# Fitting a helical minibinder to a DUF3795 protein

A surface that mixes hydrophobic and charged groups asks two things of a binder: it must fit the oily patches closely enough to displace water, and it must find partners for any charges it covers. The target here, a DUF3795 domain-containing protein from Chloroflexota, presents such a surface to a 64-residue minibinder. All structures and binding effects described here are computed, and none has been measured.

Target sequence: MDYVLDGYCGVYCGACPILLATKTGKLEEDQQCYGCKSEKPTGFCETCGIKACAINKEFEFCIQCNKLMACDLMLKFRSDTQYPYGQCVMKNMELIKEIGLPAWLEMQSKRWRCEKCGEPHSWYHETCSQCGQTVKDYKAEL

Starting binder sequence: SSPMFDSFKKRILAAAENGDLKELRKLLREFQKEAKRQGVDFIETMAQYIHLIAAALDILDKQN

The two are predicted to dock like this:
């Protein structure tokens, strides 16, 4: 099963707590996520209106939609206080548009690793779970 | 927040504190099913799940 690390809404799935948990081998099959665009996304994606809309319009990313700035689904997602990483997705999509997806994915894979030991960390980690080094969480990307 | 989410949060974190991976997996599955059954908003459900799984696994990693 291959991981797919970009989402339609501008999420980098490689630092998602669910995807990182999947890599530990501790999750049951029905709890795993290999990415929003993968063959095995989280079961919550079955009702994701953002993904459904992007697929229906044949967009690779929501930034391709000329109605994005007034999109209620994206405005709600980007302002959700319980999912604060959503505040980063517009900048992510703007950068994807500027430098292209392959370069963005390479940048993201390095961004979400501990600078001391190289261990991947989530959007929300403030310390590396492997070595204890302080890491920069999502707030550094705002 | 919903009493249902608060109940699952307490139970999931307790399972992690006890190092009980089997119970943790069961509770995560039950949480997903109950949120879907109640028709809870997708973004709210996903946000709660992400927070719970991250916190639970951090607890497990420190103990196991």
């Amino acid at each position: 099963m291959d991981y797919v690390l970009d989402g339609y809404c501008g999420v980098y799935c490689g630092a998602c707590p669910i995807l990182l948990a999947t890599k530990t081998g501790k999750l049951e099959e029905d709890q795993q996520c290999y990415g929003c665009k993968s063959e095995k996304p989280t079961g919550f994606c079955e009702t994701c209106g953002i993904k459904a809309c992007a697929i229906n319009k044949e967009f690779e990313f929501c930034i391709q939609c000329n109605k994005l700035m007034a999109c209620d689904l994206m405005l709600k997602f980007r302002s959700d206080t319980q999912y604060p990483y959503g505040q980063c997705v517009m900048k992510n999509m703007e950068l994807i548009k500027e430098i292209g997806l392959p370069a963005w994915l390479e940048m993201q894979s390095k961004r979400w690793r501990c600078e001391k030991c190289g261990e991947p960390h989530s959007w929300y980690h403030e310390t590396c779970s492997q070595c204890g080094q302080t890491v920069k969480d999502y707030k550094a990307e705002l | 927040s919903s009493p249902m989410f608060d109940s699952f949060k307490k139970r999931i974190l307790a399972a992690a504190e006890n190092g009980d991976l089997k119970e943790l997996r069961k509770l995560l599955r039950e949480f997903q099913k109950e949120a879907k059954r109640q028709g809870v908003d997708f973004i709210e459900t996903m946000a709660q799940y992400i927070h719970l799984i991250a916190a639970a696994l951090d607890i497990l990693d420190k103990q196991n």

In the starting model, binder helix 3 lies across the target's Pro17, Ile18, Ala21, Phe44 and Tyr83. Helix 2 also reaches target Phe44 and runs beside a largely polar target segment, Lys26 to Gln31. Each variant is made from the best design so far and compared with it. Residues belong to the binder unless identified as the target's.

## The start of helix 3 and its neighbors on helix 2

The first variant combines Leu28→His and Phe42→Val, and it is much less likely to bind, by the model. Leu28 only grazes target Leu27 and Gln31, whereas Phe42 rests against target Phe44, Thr47 and Cys48. The variant cannot be placed reliably on the target, so its new contacts are unknown. Valine may be too short to replace the ring, but the histidine could share the blame.

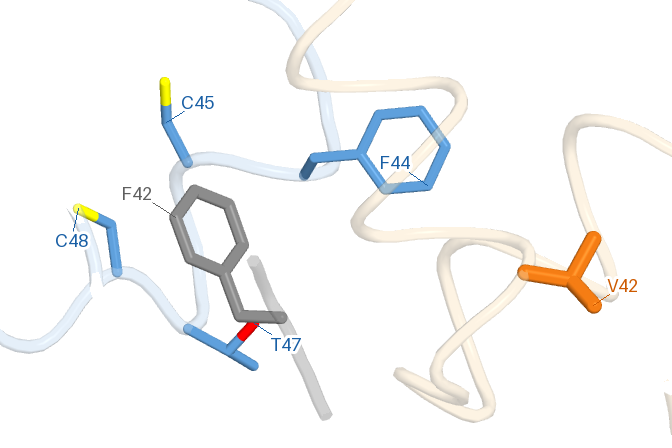
Phe42→Val, with the variant laid onto the earlier design's pose, shows the old side chain in gray, the new one in orange, and target Phe44, Cys45, Thr47 and Cys48 in blue. Here and below, any dashes link polar atoms that lie close in one sampled model; only those that persist from model to model count as bonds in the text.

Ala47→Leu on its own is predicted to be neutral. Alanine sits against target Gln82 and Tyr83; leucine keeps the tyrosine and trades the glutamine for target Phe77 and Asp80. Elsewhere, His51 gains contact with target Gln82 and Pro84, while Leu21 loses target Lys26 and Ile53 loses target Ala21. Such gains and losses plausibly cancel, and the substitution is not kept.

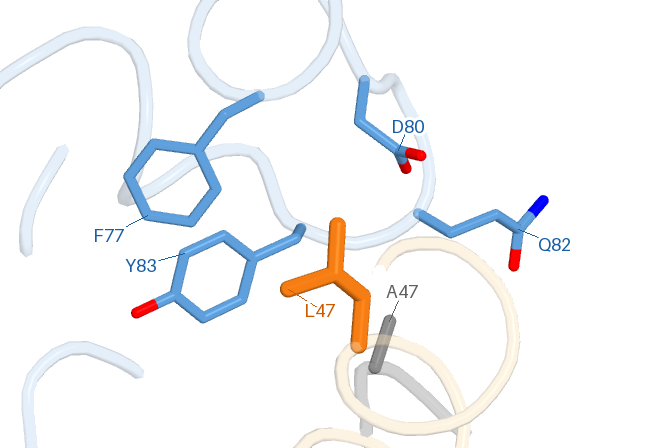
Ala47→Leu is shown among target Phe77, Asp80, Gln82 and Tyr83.

A variant with Leu28→Thr, Lys36→Asn, Phe42→Tyr and Thr45→Trp underperforms in silico. Thr28 gains a hydrogen bond to target Gln31, and Tyr42 keeps the old ring's partners while adding target Cys45. However, Asn36 gives up the salt bridge to target Glu46, and Trp45 finds no stable partner where threonine met target Phe44. Ile50 and Ile53 also lose target Ile18 and Pro17, respectively, so local gains may come at the expense of packing farther along the helix.

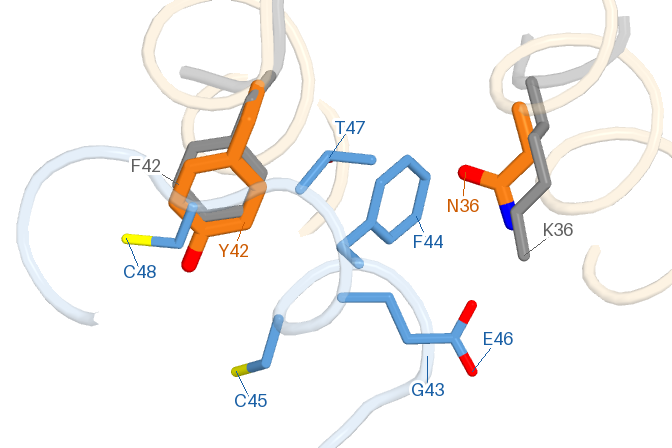
Phe42→Tyr and Lys36→Asn appear beside the target segment from Gly43 to Cys48.

Together, Arg25→Asp, Ile43→Val, Ile53→Leu and Leu57→Thr are computed to be strongly unfavorable. Arg25 normally hydrogen-bonds to the backbone of target Lys26 and lies against target Glu28, which an aspartate might repel. Ile43 meets target Lys76, Phe77 and Asp80, while Ile53 and Leu57 share target Ala21. With no dependable model of the new complex, the charge reversal cannot be separated from the altered packing.

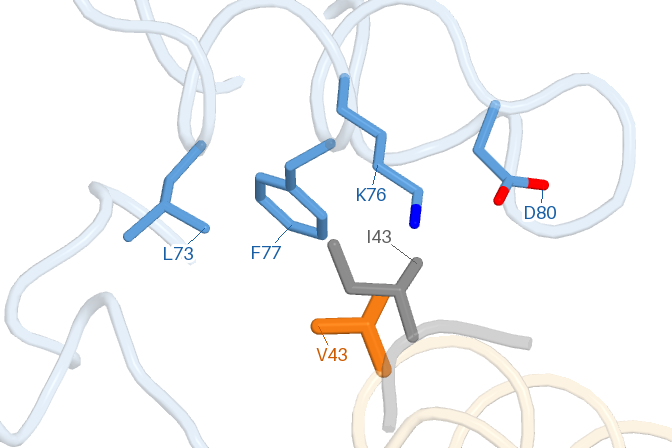
Ile43→Val is drawn near target Leu73, Lys76, Phe77 and Asp80, with the variant laid onto the earlier design's pose.

With Arg25→Gln, Arg29→Leu, Phe42→Val and Tyr49→Ala, the design is expected to be a much weaker binder. The substitutions remove both arginines facing the target's acidic segment, including Arg29, which pairs with target Asp30. They also remove both rings that lie against target Phe44. Either loss could explain why no convincing bound arrangement emerges.

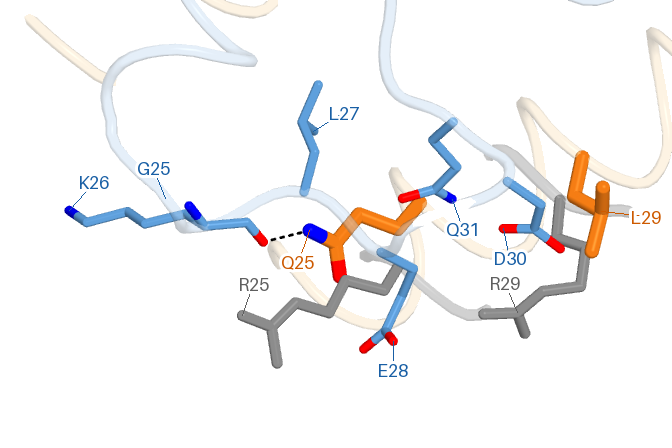
Arg25→Gln and Arg29→Leu are shown with target Lys26, Glu28, Asp30, Gln31 and their neighbors.

The combination of Arg29→Met, Gln32→Leu, Phe42→Met and Asp58→Glu is predicted to be highly deleterious. Methionine cannot reproduce the salt bridge from Arg29 to target Asp30. Gln32 and Phe42 both border target Phe44, and Asp58 hydrogen-bonds to target His125. Glutamate preserves charge and methionine is as oily as the ring it replaces, but neither preserves shape. The variant's placement is too uncertain to show which change matters.

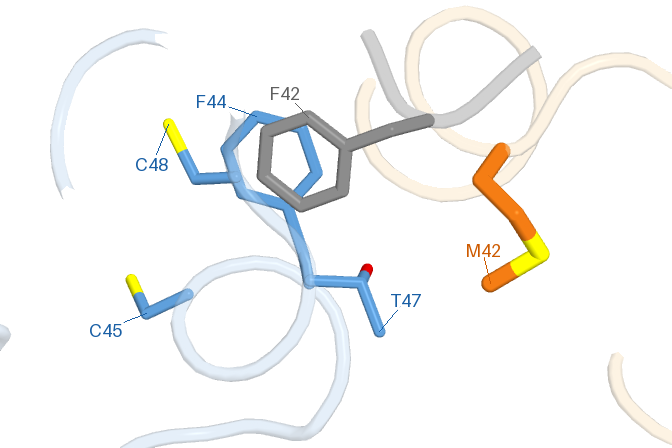
Phe42→Met is drawn beside target Phe44, Cys45, Thr47 and Cys48.

## The middle of the interface

Pairing Ile50→Tyr with Asp61→Gln makes the design less likely to bind, by the model. Ile50 nestles among target Pro17, Ile18, Tyr83 and Tyr124, and Asp61 forms a salt bridge with target Lys26. The new contacts cannot be assigned with confidence. A long, hydroxyl-tipped ring may crowd a hollow that suits isoleucine, although the lost charge could contribute.

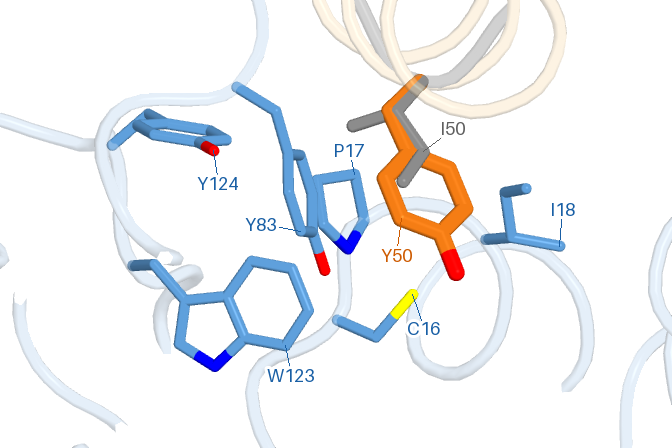
Ile50→Tyr appears among target Cys16, Pro17, Ile18, Tyr83, Trp123 and Tyr124.

Arg29→Leu with Phe31→Met underperforms by a wide margin in silico. Leucine offers no charge to target Asp30, and the variant has no well-defined position on the target. Phe31 only brushes target Phe44, which makes the arginine a tempting explanation. Yet a phenylalanine with little interface contact could still support the binder's own fold.

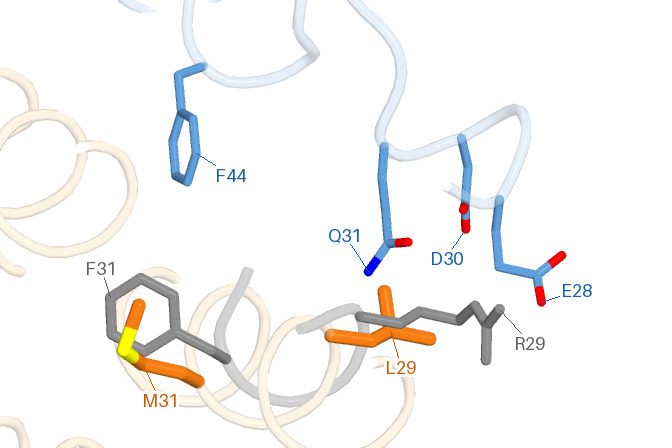
Arg29→Leu and Phe31→Met are shown with target Glu28, Asp30, Gln31 and Phe44.

## The C-terminal end of helix 3

Asp61→Lys and Gln63→Leu are together predicted to be beneficial. Where aspartate paired with target Lys26, Lys61 forms a salt bridge with target Glu119 and hydrogen-bonds to target Ser129 and Gln130. Reversing a charge can work when a longer side chain reaches different partners. Position 63 makes no lasting target contact before or after, so lysine is the likelier contributor, though this pair does not isolate it. Both substitutions enter the best design so far.

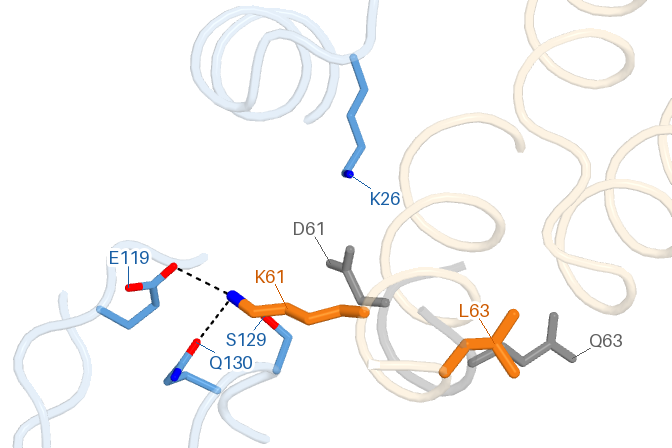
Asp61→Lys and Gln63→Leu are drawn with target Lys26, Glu119, Ser129 and Gln130.

The single substitution Lys61→Asn is computed to be unfavorable. The short, neutral amide loses the salt bridge to target Glu119 and the hydrogen bonds, leaving only a glancing contact with target Ser129. Because nothing else is substituted, this is direct support for lysine here, probably owing to its reach and positive charge.

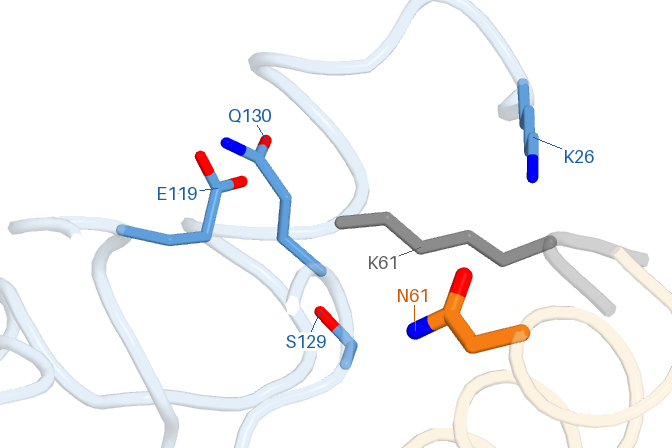
Lys61→Asn appears with target Lys26, Glu119, Ser129 and Gln130.

A variant carrying Leu21→Val, Phe42→Tyr, Ile53→Ala and Leu57→Ala is expected to be a far weaker binder. Leu21 touches target Lys26, Ile53 covers target Pro17, Ile18, Ala21 and Leu27, and Leu57 adds to the cover over target Ala21. No trustworthy complex results. Tyr42 still allowed a defined interface in an earlier variant, so suspicion falls mainly on the shortened aliphatic side chains.

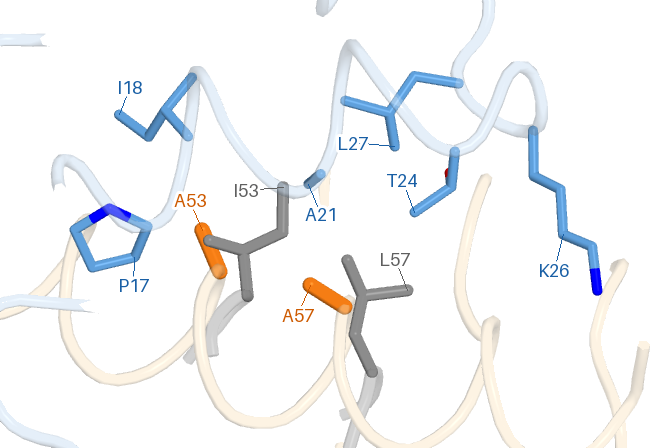
Ile53→Ala and Leu57→Ala are shown against target Pro17, Ile18, Ala21, Thr24, Lys26 and Leu27.

Ala47→Phe with Lys61→His is predicted to be strongly deleterious. Despite its size, Phe47 retains only target Tyr83 of alanine's partners. His61 hydrogen-bonds to target Gln130 but forms no salt bridge with target Glu119, as fits a shorter and usually uncharged side chain. The penalty exceeds that for Asn61 alone, so the ring at position 47 may add a cost of its own.

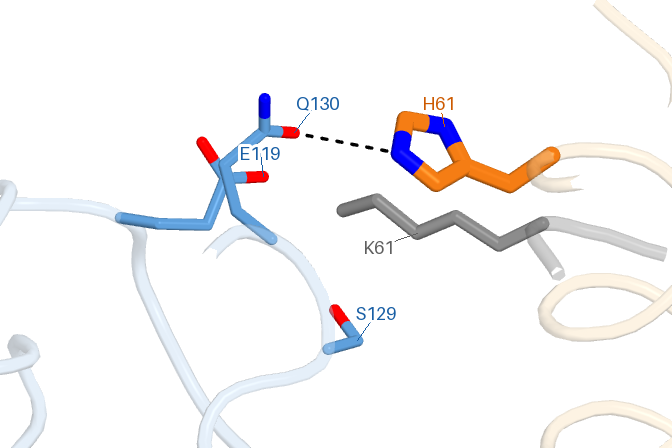
Lys61→His is drawn beside target Glu119, Ser129 and Gln130.

## The hydrophobic face and its polar border

Introducing Arg25→Tyr, Leu28→Val, Tyr49→Glu and Ile50→Thr leaves the design far less likely to bind, by the model. Tyr49 spans target Ile18 and Phe44, and Ile50 fills the neighboring hydrophobic hollow. Burying a carboxylate and a hydroxyl there would probably cost them their water with little in return. The bound geometry is unresolved, however, and losing Arg25 beside target Glu28 may also matter.

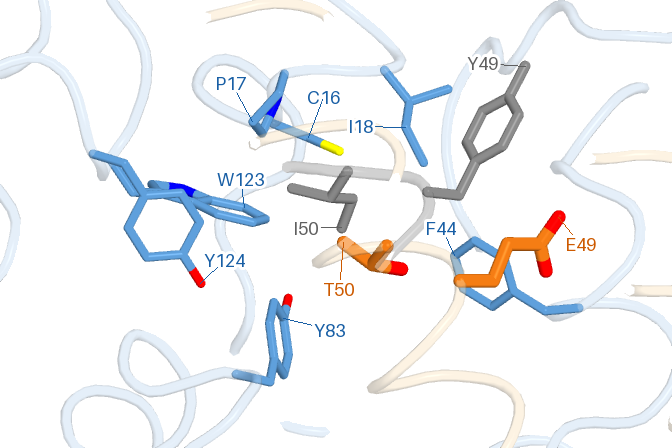
Ile50→Thr and Tyr49→Glu appear among target residues including Pro17, Ile18, Phe44, Tyr83 and Tyr124.

Arg29→Leu and Gln32→Phe are jointly computed to be very unfavorable. In the best design so far, Arg29 pairs with target Glu28 and Asp30, while Gln32 lies against target Phe44. A phenylalanine might in principle stack on that ring, but no reliable complex supports the idea. Every variant lacking Arg29 fares much worse, although each also carries other substitutions.

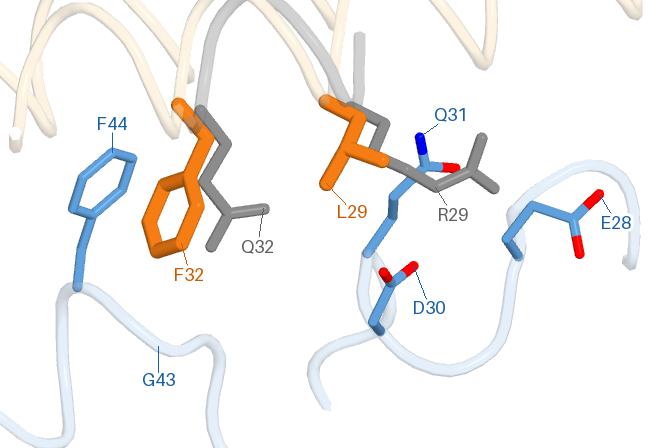
Gln32→Phe and Arg29→Leu are shown with target Glu28, Asp30, Gln31, Gly43 and Phe44.

The set Glu44→Asp, Ala47→Ser, Tyr49→Gln and Lys61→Gln greatly underperforms in silico. Glu44 has no persistent target contact to lose. The other changes put polar groups where the binder meets target Tyr83, Ile18 and Phe44, and remove the charge facing target Glu119. Both packing and charge pairing may suffer, though the variant's own contacts remain uncertain.

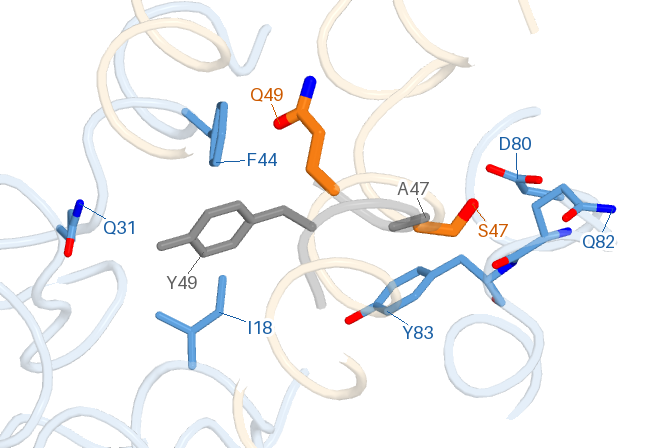
Ala47→Ser and Tyr49→Gln are drawn with target Ile18, Gln31, Phe44, Asp80, Gln82 and Tyr83.

Combining Leu57→Ile with Lys61→Asn is expected to give a much weaker binder. Asn61 alone gave up target Glu119 but had a smaller penalty and a defined interface, whereas this pair cannot be positioned with confidence. That comparison implicates Ile57, at least alongside Asn61. Isoleucine branches closer to the backbone than leucine and may fit less well against target Ala21.

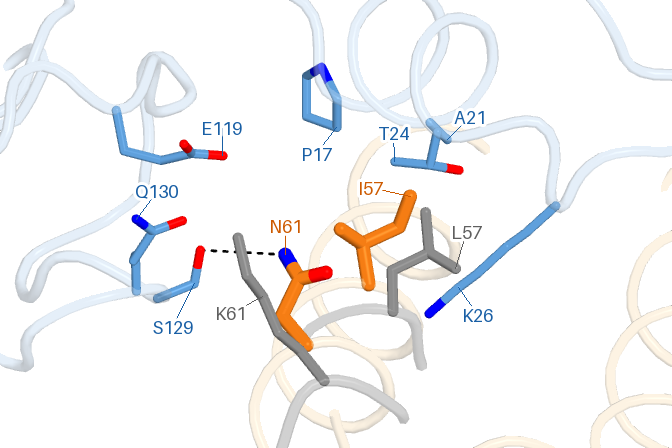
Lys61→Asn and Leu57→Ile appear with target residues including Ala21, Lys26, Glu119 and Ser129.

Leu21→Met, Tyr49→Ile, His51→Val and Ile53→Leu are collectively predicted to be highly deleterious. His51 hydrogen-bonds to the backbone of target Gln82 and touches target Tyr124; a valine side chain cannot make that bond. The other substitutions reshape surfaces facing target Lys26, Phe44, Ile18 and Pro17. All the new residues are hydrophobic, yet no clear binding mode appears, suggesting that oiliness alone is insufficient.

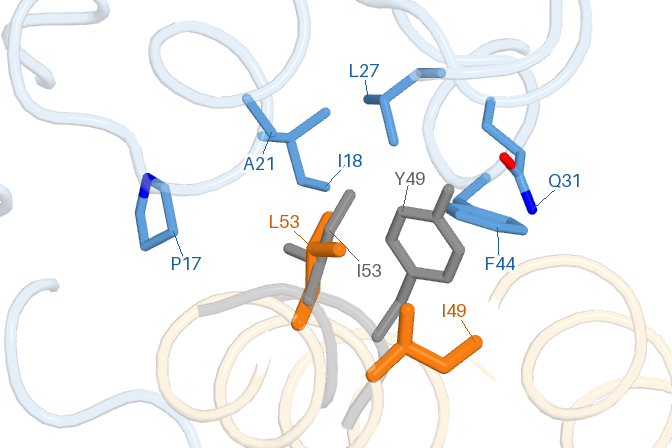
Ile53→Leu and Tyr49→Ile are shown against target Pro17, Ile18, Ala21, Leu27, Gln31 and Phe44.

## The edges of the interface

Lys36→Gln alone is computed to be strongly favorable. Lys36, on helix 2, paired with target Glu46 in the starting design but only skims it in the best design so far, and glutamine makes no consistent target contact. The differences lie elsewhere: Ala54 gains a backbone hydrogen bond to target His125, Leu57 gains target Leu20 and His125, and Ile43 loses its packing against target Phe77, Asp80 and Tyr83. Helix 3 may settle differently, but local contacts do not explain the gain. Gln36 is carried forward.

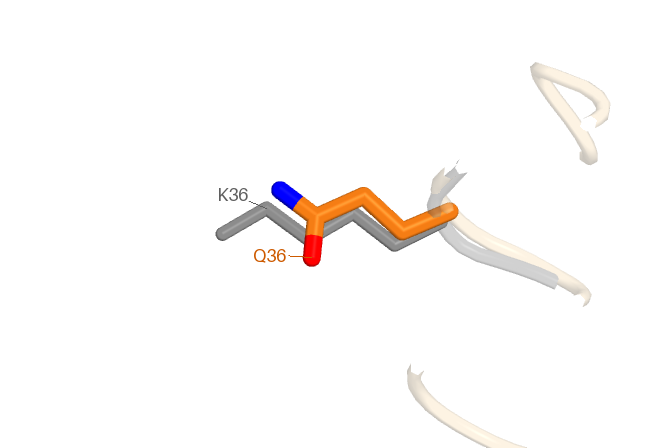
Lys36→Gln is shown with the old binder laid onto the new pose and no target residue close enough to draw.

A variant with Ser2→Gly, Ile43→Arg, Glu44→Arg and Asp58→Pro outperforms the best design so far in silico. Arg43 lies against target Phe77 and Arg44 against target Gln82, where their predecessors made only faint contacts. Position 58 moves from target Ser129 to target His125, Lys61 loses its hydrogen bond to target Ser129, and position 2 stays out of the interface. Neither arginine forms a salt bridge, so added packing is one possible explanation. Proline often disturbs helices but is accommodated in this combination. No substitution can be credited individually, and all four are kept.

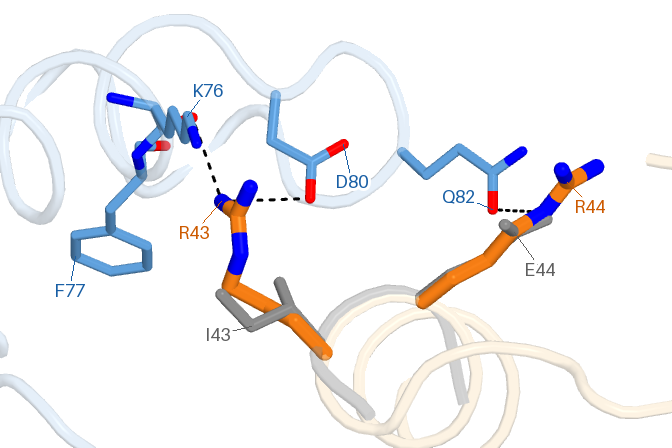
Ile43→Arg and Glu44→Arg are drawn with target Lys76, Phe77, Asp80 and Gln82.

## The interface as a whole

The best design overall carries Ser2→Gly, Lys36→Gln, Ile43→Arg, Glu44→Arg, Asp58→Pro, Asp61→Lys and Gln63→Leu. It is expected to be a much stronger binder than the starting design, and its interface is modelled with confidence.

Final binder sequence: SGPMFDSFKKRILAAAENGDLKELRKLLREFQKEAQRQGVDFRRTMAQYIHLIAAALPILKKLN

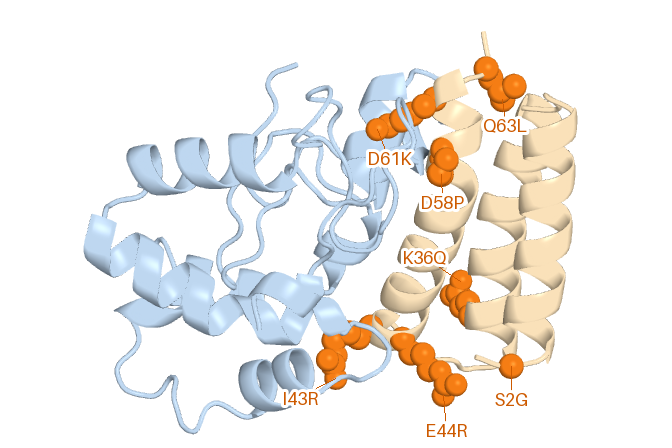
The final complex shows the target in pale blue and the binder in pale orange, with side chains that differ from the start as orange spheres.

The predictions favor a closely fitted hydrophobic face on helix 3. Aromatic Phe42 and Tyr49 meet target Phe44, Ile50 and Ile53 cover target Pro17 and Ile18, and Leu57 reaches target Leu20, Ala21 and His125. Alanine suffices at position 47, where leucine brings no predicted gain. Most of this evidence comes from combined substitutions, so it supports the face as a whole more firmly than any one residue.

Around that face, the predictions favor long, positive side chains opposite the target's acids: Arg25 and Arg29 at target Glu28 and Asp30, and Lys61 at target Glu119. Positive charge is not preferred everywhere, since glutamine does much better than lysine at position 36. Arg43, Arg44 and Pro58 are supported only as a group, together with Gly2.

The changes to avoid, by these predictions, are shrinking the hydrophobic face or making it polar, removing the arginines at positions 25 and 29, and placing a shorter, neutral residue at position 61. Even exchanges between leucine and isoleucine deserve caution, because this target appears to select for side-chain shape as well as chemistry.